The starting design is a nanobody (VHH) directed at an archaeal Pcc1-like subunit of the KEOPS complex.

Target sequence: MAGALEANSTIELTFRNFETARIVHDSLKPEELLPKGTRVEVKINLRKNNLSLDINAKDTAALRATINSFLRWVAVARDMTKV

Starting design: QVQLVESGGGLVQAGDSLRLSCAASGRTFSNYLMGWFRQALGKEREFVAVIIWSTGSTYYTDSVKGRFTISRDNAKNTVYLQMNSLKPEDTAVYYCARAEFGRPLGGPGGGAEIYWGQGTQVTVSS

Predicted structure:
Amino acid sequence: MAGALEANSTIELTFRNFETARIVHDSLKPEELLPKGTRVEVKINLRKNNLSLDINAKDTAALRATINSFLRWVAVARDMTKV
Amino acid sequence: QVQLVESGGGLVQAGDSLRLSCAASGRTFSNYLMGWFRQALGKEREFVAVIIWSTGSTYYTDSVKGRFTISRDNAKNTVYLQMNSLKPEDTAVYYCARAEFGRPLGGPGGGAEIYWGQGTQVTVSS
């Protein structure tokens, strides 16, 4: 509980167009409200074609896992919309 | 684990309609993204339509807007692609795709997986 190091990261992603950014944002947004996973907090913001992920985790292992999971989801969601 | 089976393809004339179905078996739909892709002979697979599970929002590639509609039936674990006013350039193998996000999010072994159906041929003759 107490004594664990906090770890955080901000990831900024720019998409080719607004529609792709919106699709990625909408598919990820529900993960912002994780009912458990007390080791991680994620804030997801969209400005035009820029997506911002602000991640706060209990430790560096949780931070790395969360970054990897979100970036893979972003890649998957982006690929579901590309030609 | 999850199997996606497309059906409803066939040979039709320009101007006709078809409805494709994608039935999921195994695990239930729990991901946030379902969609349809197509691949014409000698070309790369391209996006056709997607439905965002969390919001219900739908998005389409420009060439099918106003002609194609993606929808779902929760009771049957099935998504549909209604294709109206078909054109020869719509000729392709159509694939259903389900992007599933691993749980718990951010946990060990977590990740995203894309499951693909085997495809159903749609051929539109002029």

Residues are numbered sequentially along each chain, not by an antibody scheme. All structures and binding changes are computed rather than measured, reflecting how a structure prediction model rates each variant's interface.

The nanobody lies across a largely helical face of the target. Its CDR2 meets the stretch from E19 to D26, where the binder's Y59 packs against target E19, R22 and I23 and hydrogen-bonds to D26. The binder's L33, F37, F47 and A97 gather around target M80. In CDR3, F101 rests on target W73, L105 reaches target E31, L34 and F70, and A112 and I114 contact target V76. Each variant is built on, and compared with, the best design so far, called the incumbent.

## Variant 1: M34D, R103G and A112G

Together, M34D in CDR1 and R103G and A112G in CDR3 are predicted to strengthen binding. Position 34 only grazes target M80 before and after, and position 103 has no steady contact in either form. A112 packs on target W73 and V76 and makes a backbone hydrogen bond to R72, whereas G112 merely brushes all three. The binder's L33 also loses target A77. These contacts do not explain the gain, and no single mutation can be credited. All three enter the incumbent.

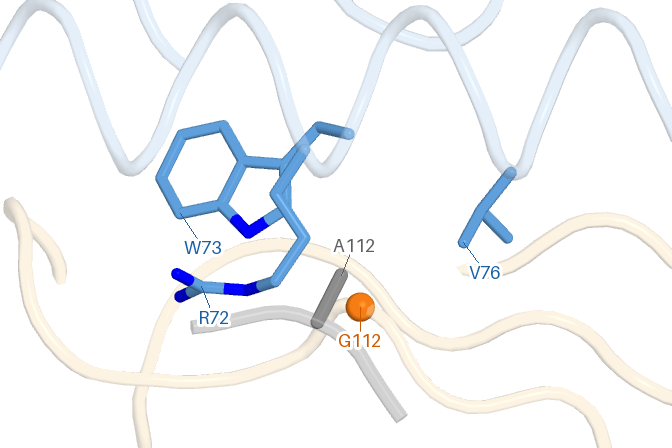
A112G beside target R72, W73 and V76, with the old side chain in gray, the new one in orange and target residues in blue. In every panel, a dashed line is a polar contact in that particular model; only those that persist from model to model count as bonds in the text.

## Variant 2: G110A

The CDR3 mutation G110A is predicted to be neutral. Glycine and alanine both hydrogen-bond through the backbone to target R72 and W73, so the added methyl group appears neither to help nor to obstruct. The incumbent stands.

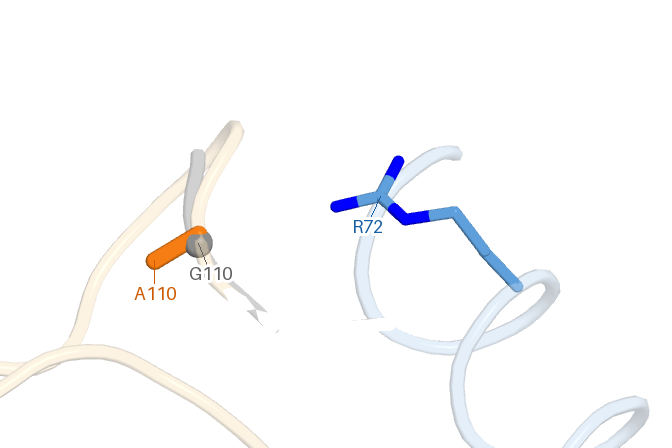
G110A with target R72.

## Variant 3: G112K

G112K ranks far worse. The binder's G112 lightly touches target R72, W73 and V76, while lysine finds no steady partner. Elsewhere F101 loses target L28, although K65 gains a salt bridge with target E19 and L105 reaches target V40. A long, charged side chain probably cannot settle here without rearranging the interface, and glycine is retained.

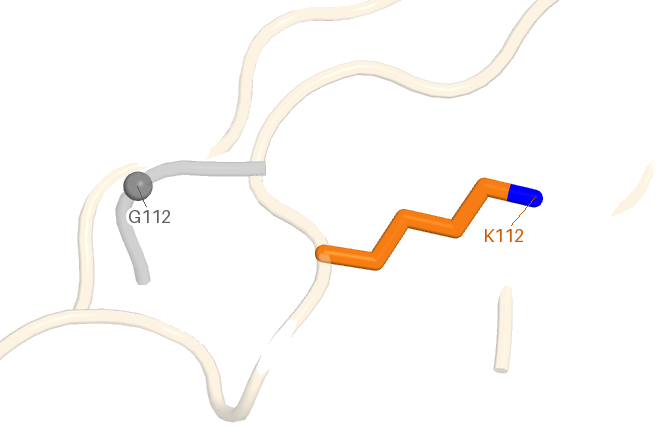
G112K, with the old binder laid onto the new pose and no target residue close enough to draw.

## Variant 4: Y59S, A99S and G102A

Combining Y59S in CDR2 with A99S and G102A in CDR3 is predicted to weaken binding. S59 keeps target I23 and hydrogen-bonds to E19, but gives up the tyrosine's packing on E19 and R22. Position 99 moves from target M80 to W73, and position 102 loses its faint contact with E31 and W73. The binder's F101 also leaves target S27 and A77, while its L33 gains W73 and A77. Poorer nonpolar packing may be the cause, but the mutations cannot be separated, and none is kept.

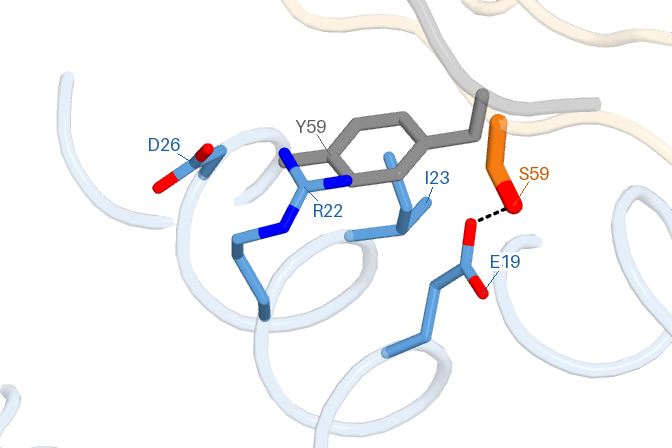
Y59S with target E19, R22, I23 and D26.

## Variant 5: G112Y

G112Y is predicted to be severely damaging. Where glycine skims target R72, W73 and V76, the tyrosine variant yields no reliable pose, so its contacts cannot be read. Taken with the lysine result, this suggests that the loop runs too close to the target helix to admit a large side chain. The incumbent is unchanged.

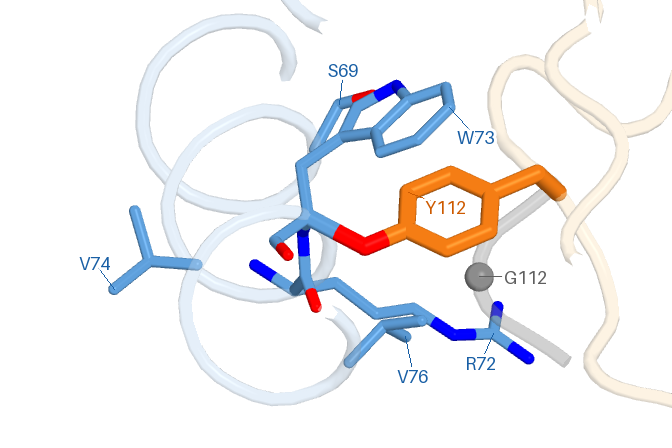
G112Y with target S69, R72, W73, V74 and V76.

## Variant 6: Y59P

Y59P is predicted to be tolerated, ranking about level with the incumbent. Proline keeps the contact with target I23 but drops E19 and R22, and the binder's T55 begins to pack on target D26. The aromatic ring thus seems dispensable, which hints that the decline in variant 4 involves more than its removal. Tyrosine stays.

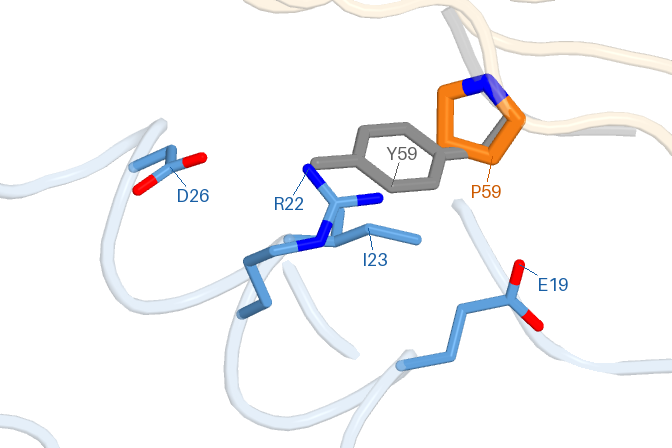
Y59P with target E19, R22, I23 and D26.

## Variant 7: L105Q

The CDR3 mutation L105Q is predicted to be beneficial. In the incumbent, L105 has already lost its starting contacts and only grazes target P35, as does glutamine. The one new contact lies elsewhere, between the binder's L33 and target I23. A polar side chain may suit a position with so little to bury, though the contacts offer no direct explanation. This variant becomes the incumbent.

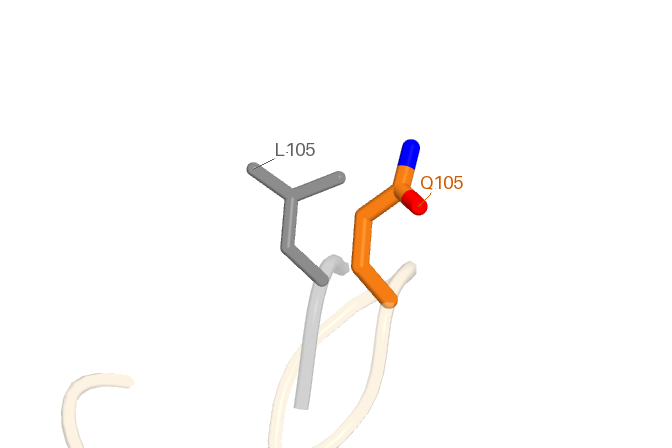
L105Q, with no target residue near enough to draw.

## Variant 8: A97T

A97T, at the base of CDR3, ranks about the same. Threonine packs on target M80 just as alanine does. The binder's V50 gains target T81 and its F101 gains target E31, while its L33 loses I23. There appears to be room for a slightly larger residue but no reward for it, and the mutation is not adopted.

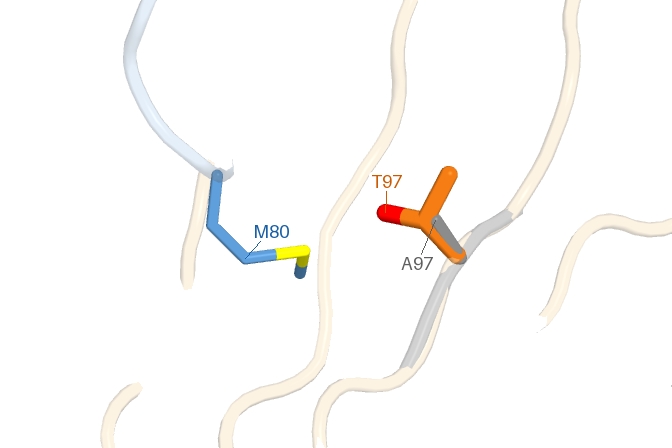
A97T against target M80.

## Variant 9: F101G

With F101G in CDR3, the design is predicted to bind far worse. The phenylalanine packs against target S27, L28, W73, V76 and A77, bridging two helical segments, whereas glycine retains only a trace of contact with W73. The binder's L33 shifts from target I23 toward S27, W73 and A77, Y59 loses target E19, and G109 loses a backbone hydrogen bond to target S69. The ring probably anchors the interface by filling this mostly nonpolar site, and it is retained.

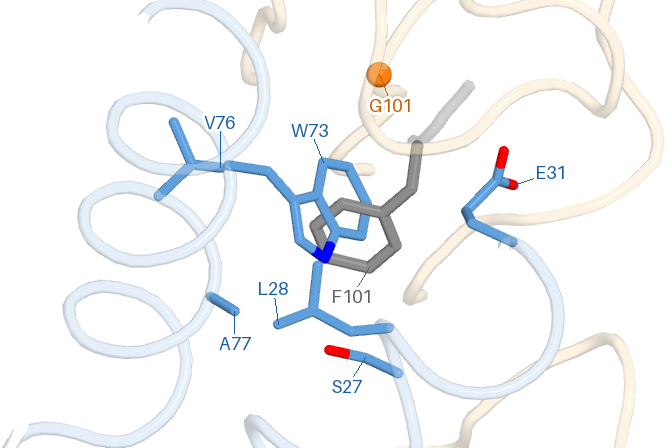
F101G with target S27, L28, E31, W73, V76 and A77.

## Variant 10: G110A

Introduced into the incumbent that now carries Q105, G110A is again predicted to be neutral. The backbone hydrogen bond to target W73 persists, while the one to R72 disappears without evident cost. Either small residue seems to serve, and glycine remains.

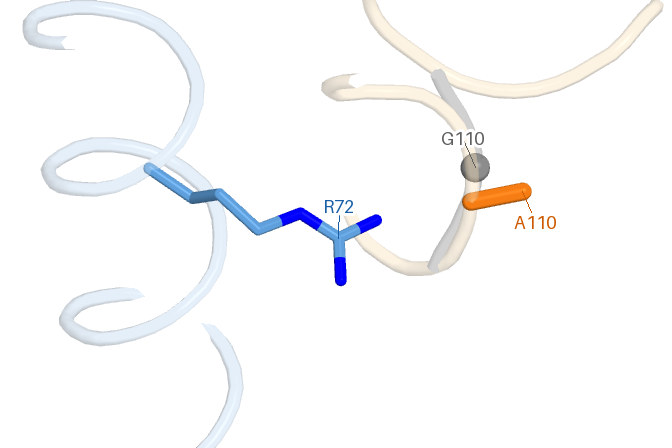
G110A next to target R72.

## Variant 11: I52T

I52T in CDR2 is predicted to be advantageous. Threonine preserves the isoleucine's packing on target I23 and D26. Around it, the binder's T55 gains a hydrogen bond to target D26, V50 gains target I23 and L33 gains target A77, although F101 loses target V76. A smaller, more polar residue plausibly suits the edge of the charged D26 and lets its neighbors settle closer. The mutation joins the incumbent.

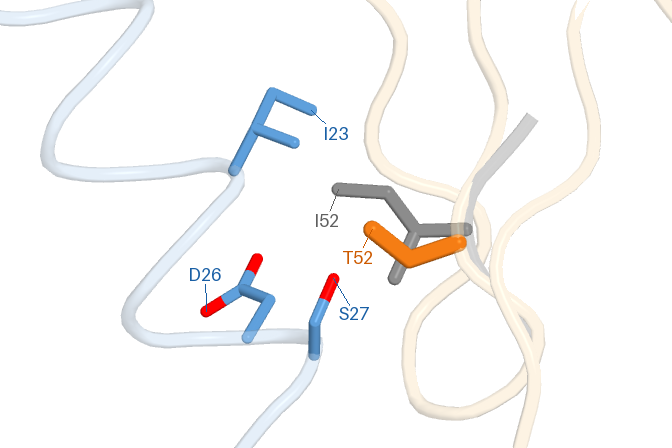
I52T with target I23, D26 and S27.

## Variant 12: A99Y

The CDR3 mutation A99Y is predicted to be strongly deleterious. Alanine packs directly on target M80, and with tyrosine no dependable pose emerges. The likely reason is that a space suited to a methyl group cannot hold an aromatic ring. Alanine is kept.

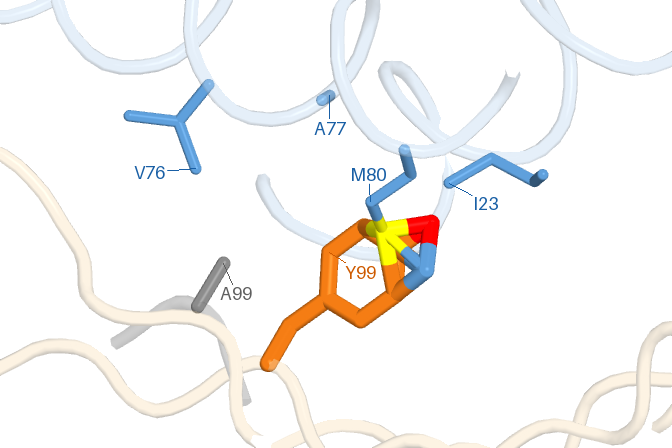
A99Y with target I23, V76, A77 and M80.

## Variant 13: Y59H

Y59H ranks level with the incumbent. The binder's Y59 now packs on target E19, I23 and T81 and hydrogen-bonds to N17. Histidine keeps the three packing contacts and loses the hydrogen bond, which therefore seems to contribute little. As with proline, the position appears permissive, and tyrosine is left in place.

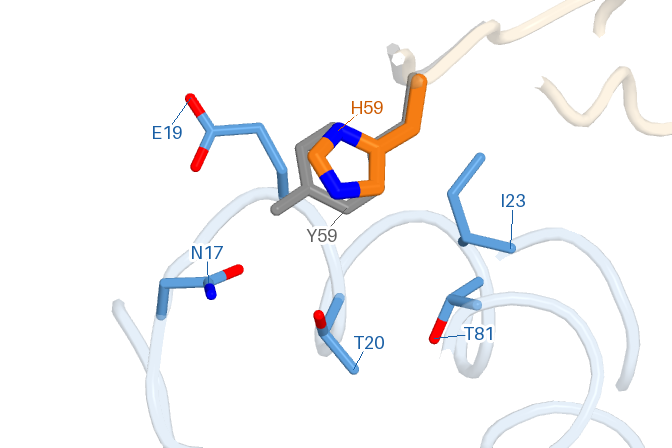
Y59H with target N17, E19, T20, I23 and T81.

## Variant 14: F101Y

F101Y is predicted to weaken binding sharply. The ring keeps target L28 and W73 but trades S27 and A77 for E31 and F70, and the pose shifts. The binder's L33 and A99 pick up target W73, but N31 loses its hydrogen bond to the target S27 backbone, T52 loses target D26 and W53 loses target P30. The site apparently needs a ring yet cannot accommodate an added hydroxyl without displacing the binder. Phenylalanine stays.

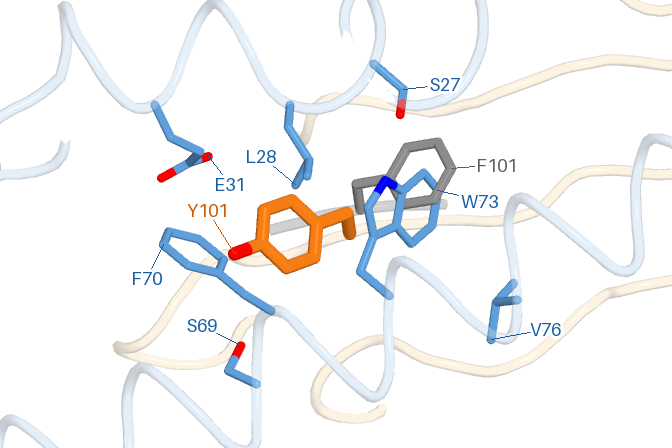
F101Y with target S27, L28, E31, F70 and W73.

## Variant 15: N31L, S54N and T55K

The variant carrying N31L in CDR1 with S54N and T55K in CDR2 is predicted to bind worse. In the incumbent, N31 hydrogen-bonds to target E31 and the S27 backbone, S54 to the target D26 backbone, and T55 to D26. All these bonds vanish. L31 packs instead on target K29, E32 and L33, while N54 and K55 make no steady contact, despite the lysine's charge complementing D26. Loss of the polar network probably explains the decline, though each mutation's share is unknown. None is carried forward.

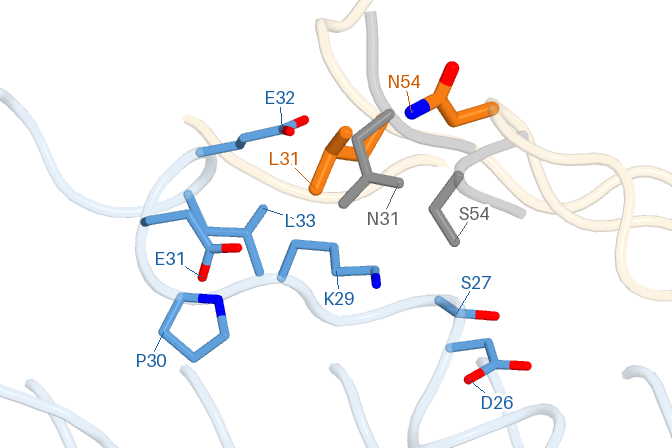
N31L and S54N with target D26, S27, K29, P30, E31, E32 and L33.

## Variant 16: S54P

S54P is predicted to be neutral. Proline still packs on target P30 but cannot donate the serine's hydrogen bond to the D26 backbone. The binder's T55 takes over that bond in place of its earlier one to D26, and gains P30 as W53 loses it. This compensation may be why the change costs nothing. The incumbent stands.

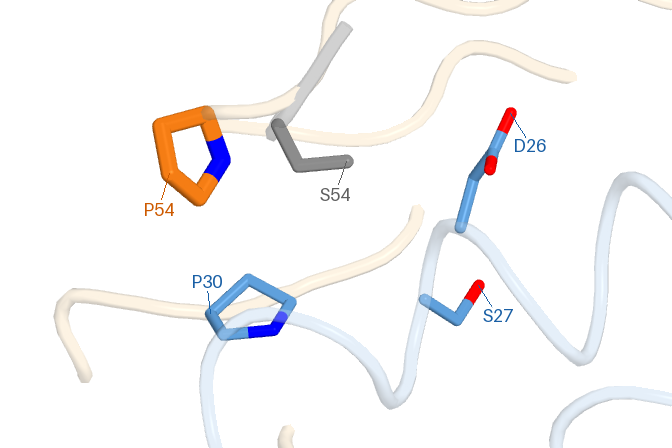
S54P with target D26, S27 and P30.

## Variant 17: L33H, Y59G and G102L

L33H in CDR1, Y59G in CDR2 and G102L in CDR3 together rank far worse, and the complex has no trustworthy pose. In the incumbent, the binder's L33 packs on target I23, A77 and M80, Y59 contacts target N17, E19, I23 and T81, and G102 grazes target E31 and W73. A polar histidine in a hydrophobic patch, lost packing at 59 or crowding at 102 could each contribute. The three mutations are discarded.

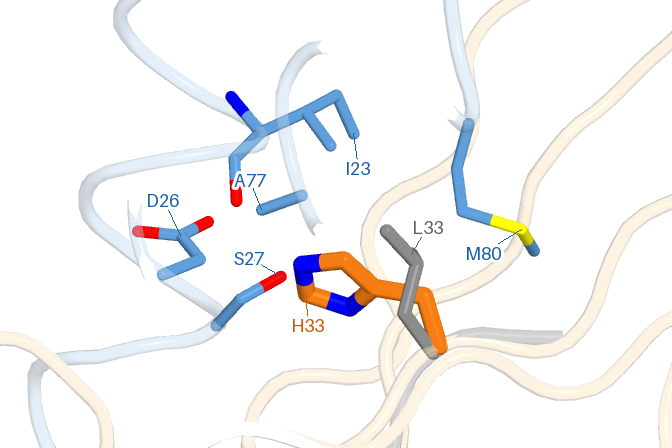
L33H, with the variant laid onto the earlier design's pose, beside target I23, D26, S27, A77 and M80.

## The final design and the target's preferences

The best design is variant 11, which carries M34D, I52T, R103G, L105Q and A112G. It ranks far better than the starting design, and its interface is predicted with confidence.

Final design: QVQLVESGGGLVQAGDSLRLSCAASGRTFSNYLDGWFRQALGKEREFVAVITWSTGSTYYTDSVKGRFTISRDNAKNTVYLQMNSLKPEDTAVYYCARAEFGGPQGGPGGGGEIYWGQGTQVTVSS

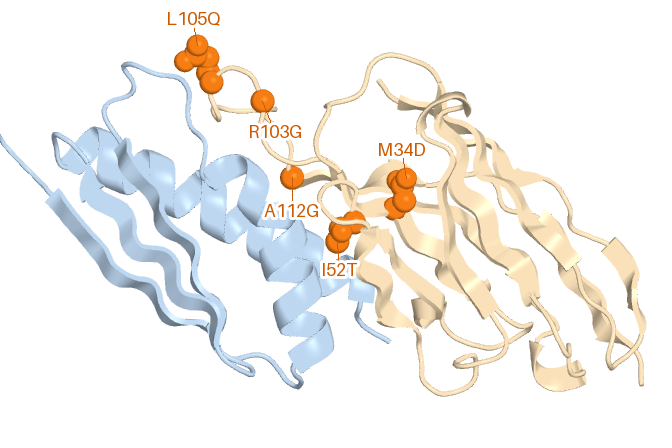
The final complex, with the target in pale blue, the binder in pale orange and side chains that differ from the start as orange spheres.

The predictions favor a closely fitted nonpolar core. Binder position 101 calls for phenylalanine against target S27, L28, W73 and A77, since both removing the ring and adding a hydroxyl are heavily penalized. Target M80 is enclosed by the binder's L33, F37, V50, A97, A99 and I114, with alanine preferred at 99 and alanine or threonine acceptable at 97. Where CDR3 passes target R72 and W73, small residues are favored: glycine at 112, and glycine or alanine at 110, which binds through its backbone in the model.

At the rim, the predictions favor short polar side chains, with threonine at binder position 52 and hydrogen bonds from N31, S54, T55 and S57 to target R22, D26, S27 and E31. Proline is tolerated at 54, position 59 accepts tyrosine, histidine or proline against target I23, and glutamine is preferred to leucine at the barely engaged position 105. The changes to avoid are bulk at 99 or 112, glycine or tyrosine at 101, and stripping several hydrogen bonds from the rim at once.